# A minibinder against a Desulfurella oxidoreductase domain

Our starting design was a 76-residue minibinder, modelled with one strand laid along a strand of its target, a pyruvate/ketoisovalerate oxidoreductase catalytic domain-containing protein from Desulfurella. Every structure and binding effect here was computed, not measured.

Target sequence: MKIVLLGRGGEGVLYLSRLIIKLFGDQNILSSEIHGMAKKGGLVEVHLKIGNYKSPVIGYKKADLVVLLNNFFEKLGFAYSQNVIYLSNDELDYITKANPKMLNIYMFGKLAKKLNVNYKKALSLIDQKNYEFFNKGYNNDIQ

Starting binder: DRLALLRDDDGQWHVVDLETMQAHPINIDADQEDAIVEVRLVSKRQLAPGESEIKLDIKFNGKEQTIIIREKRIDN

Predicted structure:
Amino acid sequence: MKIVLLGRGGEGVLYLSRLIIKLFGDQNILSSEIHGMAKKGGLVEVHLKIGNYKSPVIGYKKADLVVLLNNFFEKLGFAYSQNVIYLSNDELDYITKANPKMLNIYMFGKLAKKLNVNYKKALSLIDQKNYEFFNKGYNNDIQ
Amino acid sequence: DRLALLRDDDGQWHVVDLETMQAHPINIDADQEDAIVEVRLVSKRQLAPGESEIKLDIKFNGKEQTIIIREKRIDN
């Protein structure tokens, strides 16, 4: 399974990648983190290959799934795959007003639902204080 | 340096290590009018067993962009 995560520095891209790695911790994983340092808050890409892969990097059109933590990178996301998970304006408005630091946890909930992973296993990887945001993403409560 | 920049048929840039012929796709923050793209290896180091880091400087149209690539292998 080949996943690309896209966001800016400070948006929790790496934290989300670590949650995914732990979620699939019974499998072989190759990861590549690509940081663009040209400007503050530059592009961060994480490429995850879950399974028996030899190379950690995912080429264009080769991802099974793209996760956008920032919709500014939508065009790049669609270069990797037609299967793109992103946040609607309503979801972004909710998260920004409620707790902008929970963007990665909300997205982890959406991703756990999309990948049909064991719900209790996914919950065990996060702090109980974050369950509300995880569940809103998992249940698609905001839309 | 033993690095080259290549653009594939899909328009994706790659950094190619000419010694190993291994390629790493990258995203360069350059538009259609940027004239010259150069790549320089700043450092290559082992962070931990199965974990490595490559730092690159990419120069285009008088600008520089630093790219950091970190790779990690987890075997189970």
């Amino acid at each position: 399974m080949k996943i690309v995560l896209l966001g800016r520095g400070g948006e929790g891209v790496l934290y989300l990648s670590r949650l995914i790695i732990k979620l699939f911790g019974d499998q072989n994983i190759l990861s590549s983190e690509i940081h663009g340092m040209a400007k503050k808050g530059g592009l961060v890409e994480v490429h995850l290959k879950i399974g028996n892969y030899k190379s950690p990097v995912i080429g264009y059109k080769k991802a099974d799934l793209v996760v956008l933590l920032n919709n500014f990178f939508e065009k790049l996301g669609f270069a990797y795959s037609q299967n793109v998970i992103y946040l609607s304006n309503d979801e972004l408005d909710y998260i920004t007003k409620a707790n902008p630091k929970m963007l990665n946890i909300y997205m982890f909930g959406k991703l756990a639902k999309k990948l049909n992973v064991n719900y209790k296993k996914a919950l065990s990887l996060i702090d109980q204080k974050n369950y509300e945001f995880f569940n809103k993403g998992y249940n698609n409560d905001i839309q | 340096d033993r690095l080259a920049l290549l653009r594939d048929d899909d328009g994706q840039w790659h950094v190619v290590d000419l010694e190993t012929m291994q390629a790493h796709p990258i995203n360069i923050d350059a538009d259609q009018e940027d004239a010259i793209v150069e790549v320089r290896l700043v450092s290559k180091r082992q962070l931990a067993p199965g974990e490595s880091e490559i730092k690159l400087d990419i120069k285009f149209n008088g600008k520089e962009q630093t790219i950091i690539i970190r790779e990690k292998r987890i075997d189970n």

The binder's sixth strand ran antiparallel to the target's. Binder residues 66, 68, 70, 72 and 74 formed backbone hydrogen bonds with target Met37, His35, Glu33, Ser31 and Ile29, respectively. Elsewhere, binder Asp10 made a salt bridge with target Lys61, and binder Pro25 rested on target Val57. A script chose the mutations, all in the binder, and applied each set to the best design so far.

## The tail and the central loop

Next to the starting design, the Asn76Arg variant was predicted to bind equally well. At the binder's C-terminus, asparagine had hydrogen-bonded to the backbones of target Gly25 and Gln27. Arginine lost the Gln27 bond and added packing on Gly25, apparently an even trade. The starting design stayed.

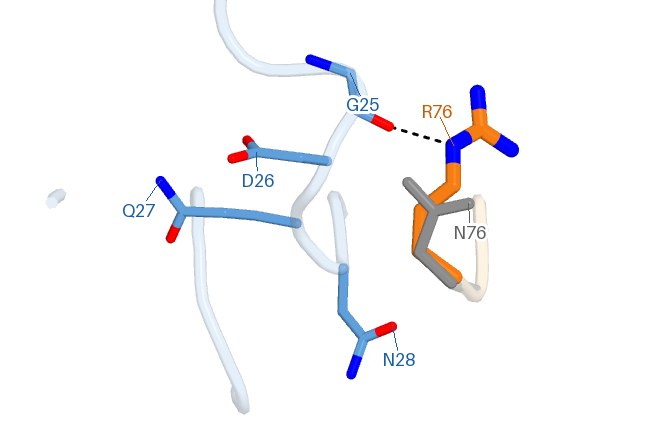
Asn76Arg beside target Gly25, Asp26, Gln27 and Asn28, with the old side chain gray, the new one orange and the target's residues blue. Each close-up shows one of several predicted models, with close polar atoms joined by dashes; the text goes by what most predictions agree on, which may be fewer bonds.

Asn27Arg gave, by prediction, as good a binder as the starting design. In this binder loop, asparagine had hydrogen-bonded to target Glu45 and Tyr60 and touched Leu43 and Leu76. Arginine retained only the contact with target Leu76, so those hydrogen bonds probably contributed little overall. We kept asparagine.

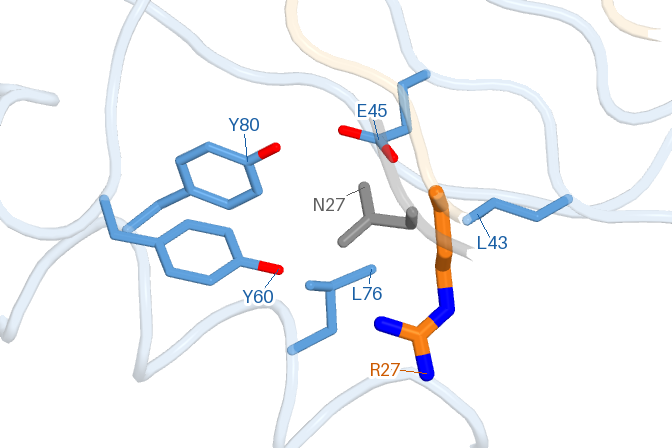
Asn27Arg with target Leu43, Glu45, Tyr60, Leu76 and Tyr80.

## Along the paired strand

The Thr66Ile/Ile68His variant looked like a step backward in predicted binding. Both original residues had paired with the target's backbone and leaned on its Met37, with Ile68 also against its His35. The variant had no reliable placement on the target, and we cannot say which mutation was responsible. It was dropped.

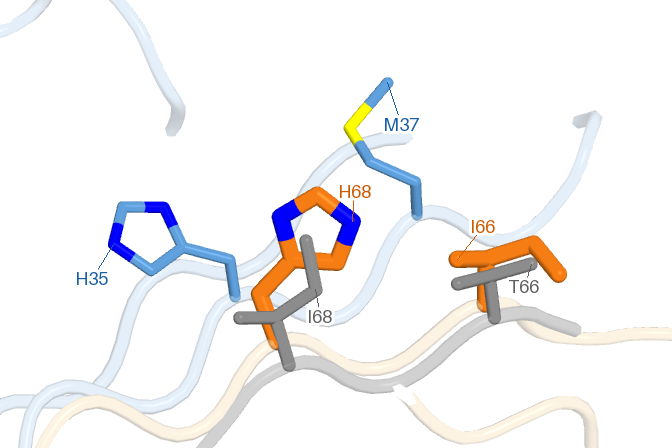
Thr66Ile/Ile68His near target His35 and Met37.

With Glu71Asp, computed affinity rose above the starting design's. Glutamate had simply rested against target Pro56, whereas aspartate hydrogen-bonded to target Ser32. The charge was unchanged, so shortening the side chain by one carbon presumably put the carboxylate where the serine could use it. This became the best design so far.

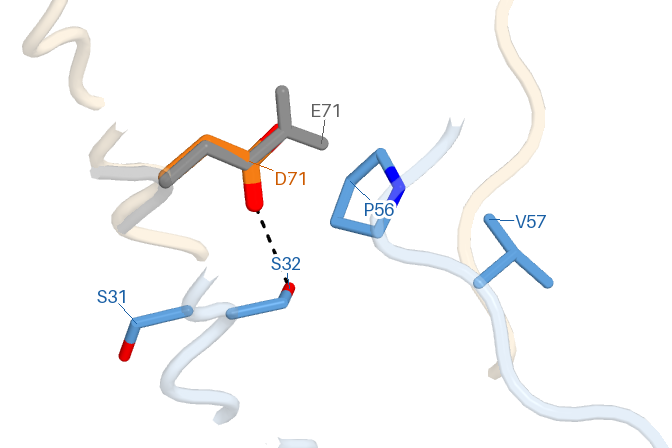
Glu71Asp among target Ser31, Ser32, Pro56 and Val57.

Asn76Arg, now added to the Asp71 design, was expected to bind just as well as its parent. The tail again gave up its hydrogen bond to target Gln27 while staying against Gly25, Asp26 and Gln27. The mutation was not retained.

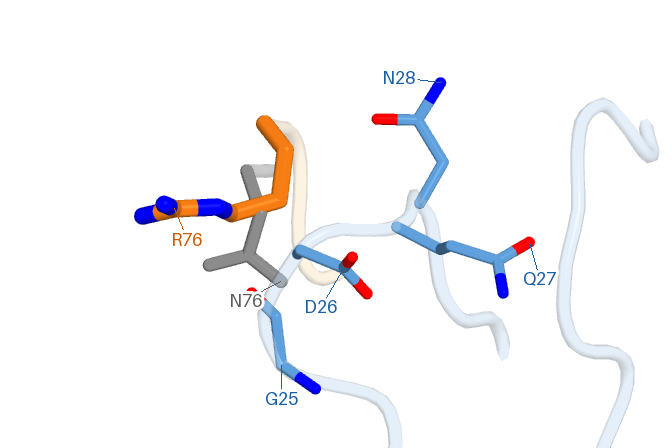
Asn76Arg alongside the target loop from Gly25 to Asn28.

His24Gly/Ile67His was a worse predicted binder than the best design so far. Binder His24, in the third strand, had only grazed target Ser32 and Val57, and Ile67 had only grazed target Ile34 and His35. Yet the variant's position became uncertain. Such light contacts hardly explain that, though either change might have unsettled the binder's own sheet. We set the pair aside.

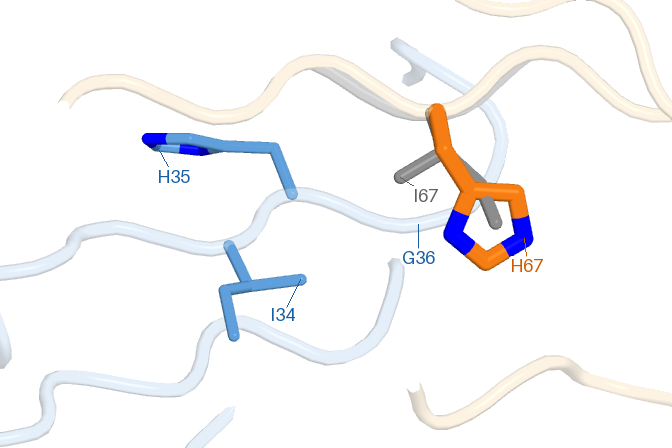
Ile67His near target Ile34, His35 and Gly36.

Honestly, Glu38Arg/Asn76Arg looked like a wash in the predictions. Binder position 38, in the fourth strand, had no lasting contact with the target at either charge, and Arg76 again lost the bond to target Gln27. Neither mutation went forward.

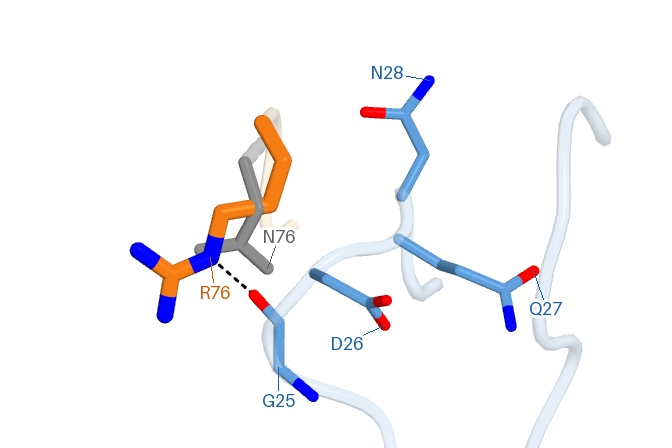
Asn76Arg with target Gly25, Asp26, Gln27 and Asn28.

With Ile68Asn, computed affinity sank far below the best design so far. Isoleucine had lain against target His35 and Met37 in the strand pairing, and with asparagine no trustworthy arrangement emerged. Isoleucine is nonpolar and favors strands, so losing those qualities probably undermined the pairing. That would also fit the earlier variant containing His68. Isoleucine stayed.

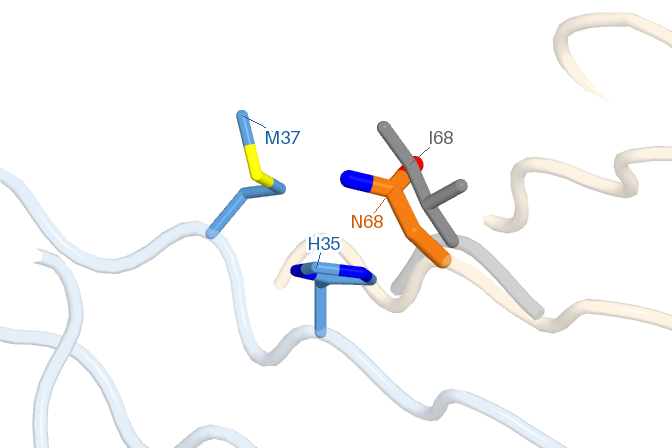
Ile68Asn near target His35 and Met37, with the variant laid onto the earlier design's pose.

Next to the best design so far, Gln65Met was predicted to bind better. Glutamine, near the start of the paired strand, had made no consistent contact, while methionine settled onto target Gly36. Glycine leaves its backbone exposed, which may suit a flexible, nonpolar neighbor.

The whole binder also shifted. Its Asp10 left target Tyr60 and Lys61, its Asp1 formed a salt bridge with target Arg8, and its Ala4 and Leu6 reached target Leu76. The gain may therefore have come partly from the new seating. Met65 was carried forward.

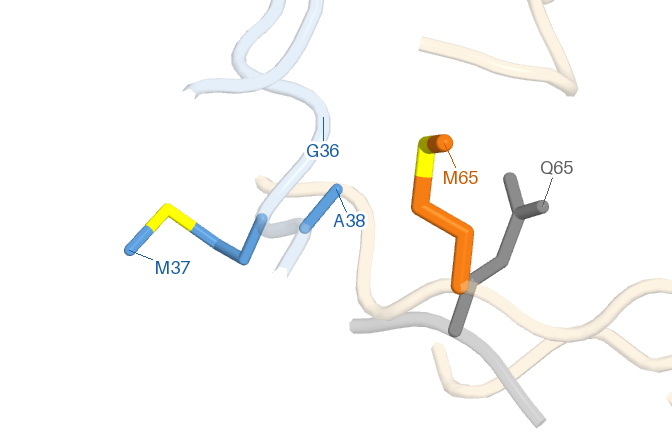
Gln65Met beside target Gly36, Met37 and Ala38.

## The first strand and a neighboring loop

Arg7Met/Asn76Arg was a better predicted binder than the Met65 design. In the binder's first strand, methionine gave up arginine's hydrogen bond to target Ser55 but preserved the packing on Val57 and the backbone pairing with Tyr60. Arg76 lost the bond to target Gln27 and added contact with Gly25 and Asp26.

An uncharged side chain plausibly suited the valine, and Asn76Arg had made no difference before. However, the binder had since moved and Arg7Met was never tried alone, so the credit remained shared. We kept both.

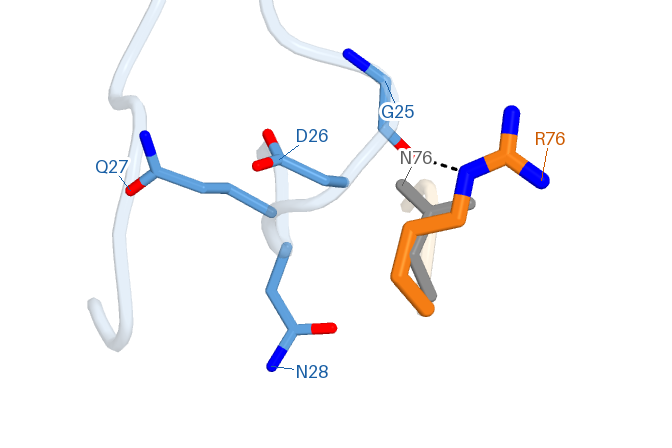
Asn76Arg against the target loop spanning Gly25 to Asn28.

Leu18Pro looked like an improvement in modelled binding. In this binder loop, leucine had touched target Phe73 and Leu76, while proline touched only Phe73. Elsewhere, binder Asp9 lost its salt bridge with target Lys62. Binder Arg2 gained a hydrogen bond to the backbone of target Gly41 and packed on Arg8, despite their like charges. Proline restricts the backbone and may have steadied the loop, although the contacts alone gave no clear explanation. Pro18 was adopted.

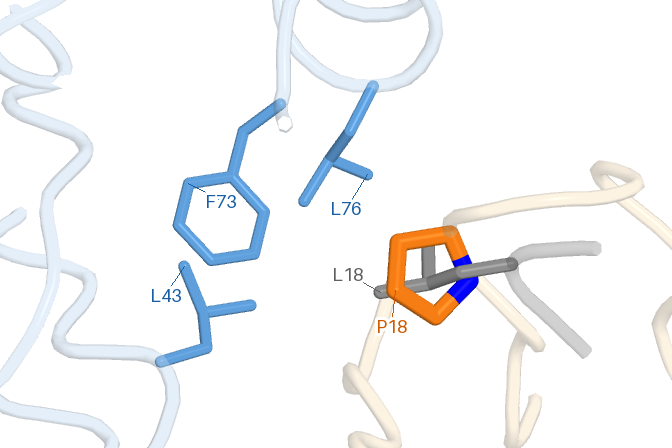
Leu18Pro with target Leu43, Phe73 and Leu76.

## The strand's middle and the binder's outer face

With Asp71Ile, computed affinity fell below the best design so far. By then, aspartate both hydrogen-bonded to target Ser32 and touched Pro56. Isoleucine kept just the proline contact, much as the original glutamate had. All three residues thus pointed to the serine bond as the likely advantage, and aspartate stayed.

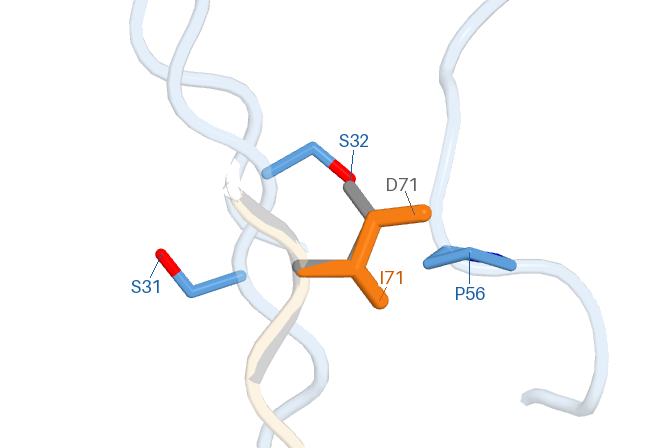
Asp71Ile beside target Ser31, Ser32 and Pro56.

Ala48Ser/Glu53Gln was expected to bind as well as the best design so far. These positions, in the binder's fourth and fifth strands, made no regular contact with the target before or after, which probably explained the indifference. We left both unchanged.

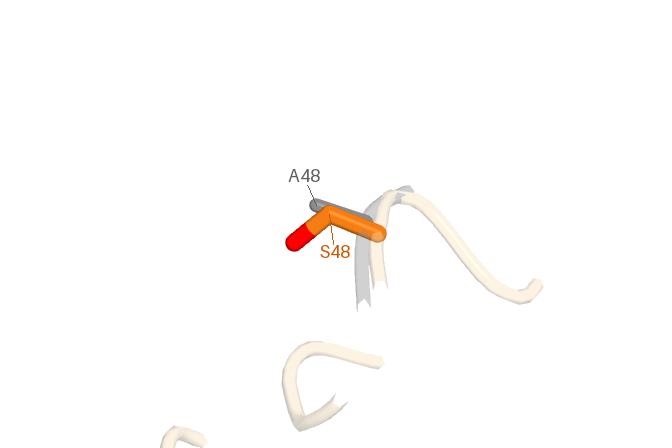
Ala48Ser, with no target residue close enough to be drawn.

Arg70Tyr was a far worse predicted binder than the best design so far. Arginine's backbone had paired with target Glu33. Tyrosine paired with Ser31 instead and packed on target Ile21 and Ile29, in a different binding arrangement. The strand had slipped out of register, perhaps because the ring favored that hydrophobic patch, and the new packing apparently could not compensate. Arginine stayed.

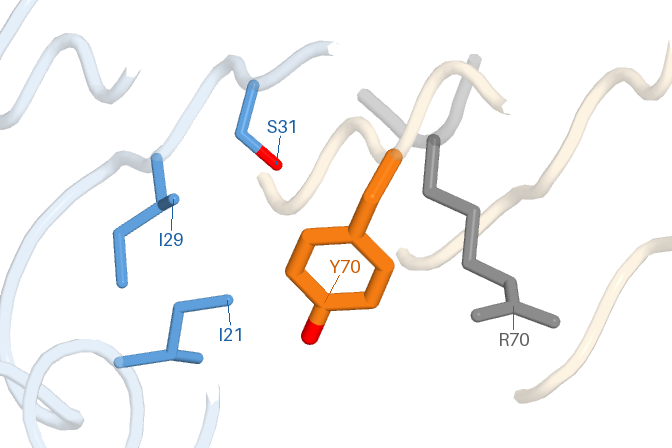
Arg70Tyr near target Ile21, Ile29 and Ser31, with the old binder laid onto the new pose.

## The binder's N-terminal region

Met7Phe looked like a wash for predicted affinity. Phenylalanine preserved the contacts with target Val57 and Tyr60 and also reached Gly59, while binder Asp9 regained its salt bridge with target Lys62. The site seemed to accept either nonpolar residue, and the extra contacts brought no evident benefit. We kept methionine.

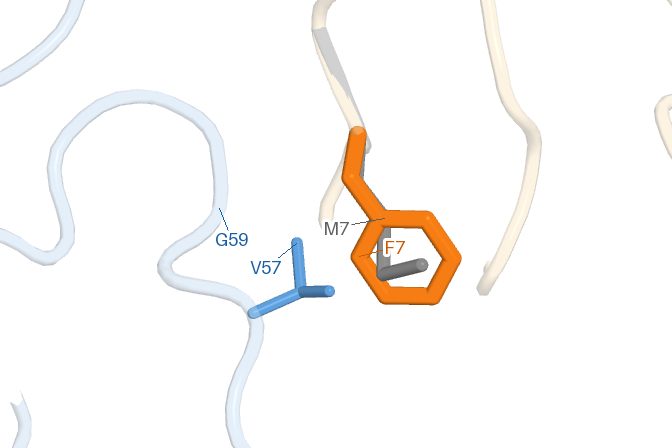
Met7Phe next to target Val57 and Gly59.

With Met21Arg, computed affinity dropped far below the best design so far. Methionine, in the binder's third strand, had packed on Lys75 and Leu76 in a target helix. Arginine lost that packing and put a positive charge near the lysine, probably a double penalty. Binder Arg2 also left target Arg8 and Gly41, and binder Leu5 left target Ile34. The Asp9 salt bridge returned, but the variant was discarded.

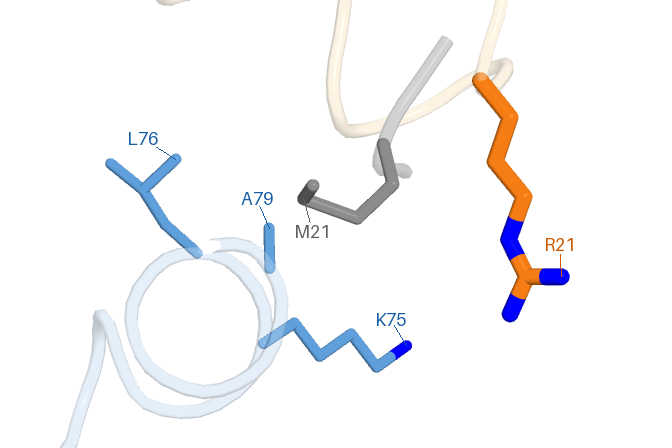
Met21Arg with target Lys75, Leu76 and Ala79.

Next to the best design so far, Arg2Tyr was predicted to bind better. In the binder's N-terminal loop, arginine had touched target Gly42 and Phe73 but sat close to the positive Arg8. Tyrosine hydrogen-bonded to Arg8 and extended the packing to target Leu43 and Phe72, while giving up the bond to Gly41. Removing the repulsion and placing a ring among hydrophobic neighbors probably both helped. Tyr2 was retained.

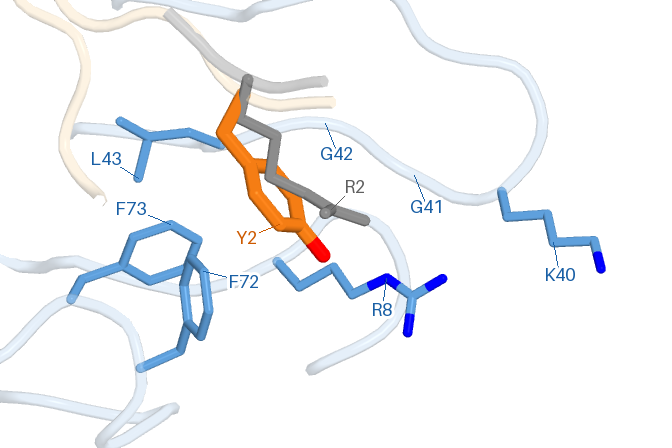
Arg2Tyr among target Arg8, Lys40, Gly41, Gly42, Leu43, Phe72 and Phe73.

## The whole interface

The best design overall carried Arg2Tyr/Arg7Met/Leu18Pro/Gln65Met/Glu71Asp/Asn76Arg. It was predicted to bind far better than the starting design, with a confidently modelled interface.

Final binder: DYLALLMDDDGQWHVVDPETMQAHPINIDADQEDAIVEVRLVSKRQLAPGESEIKLDIKFNGKEMTIIIRDKRIDR

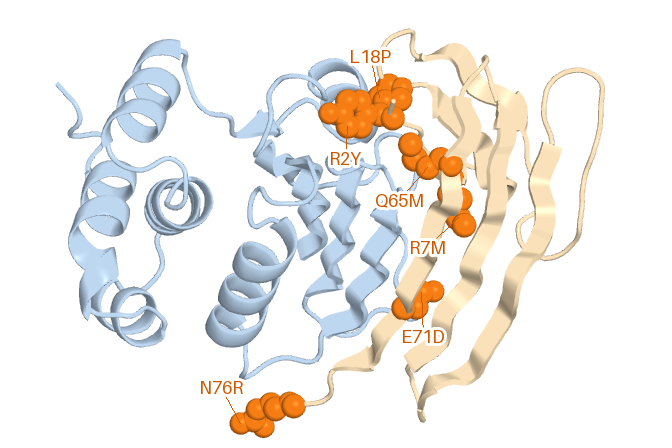
The final complex, with the target pale blue, the binder pale orange and side chains that differ from the start shown as orange spheres.

So what did this target want? The predictions favored a binder strand held in register along target residues 29 to 37. On that strand, they preferred methionine at 65 over target Gly36, isoleucine at 68 against Met37, and a short hydrogen-bonding aspartate at 71 for Ser32.

Beyond the strand, they favored tyrosine at binder position 2, between target Arg8 and the phenylalanines, proline at 18 against Phe73, and methionine at 21 on Lys75 and Leu76. Methionine and phenylalanine served equally at position 7 beside target Val57, and the tail accepted asparagine or arginine.

The things to avoid, by these predictions, were a polar residue at binder position 68, tyrosine at 70, the loss of the Ser32 hydrogen bond, and positive charge facing target Arg8 or Lys75.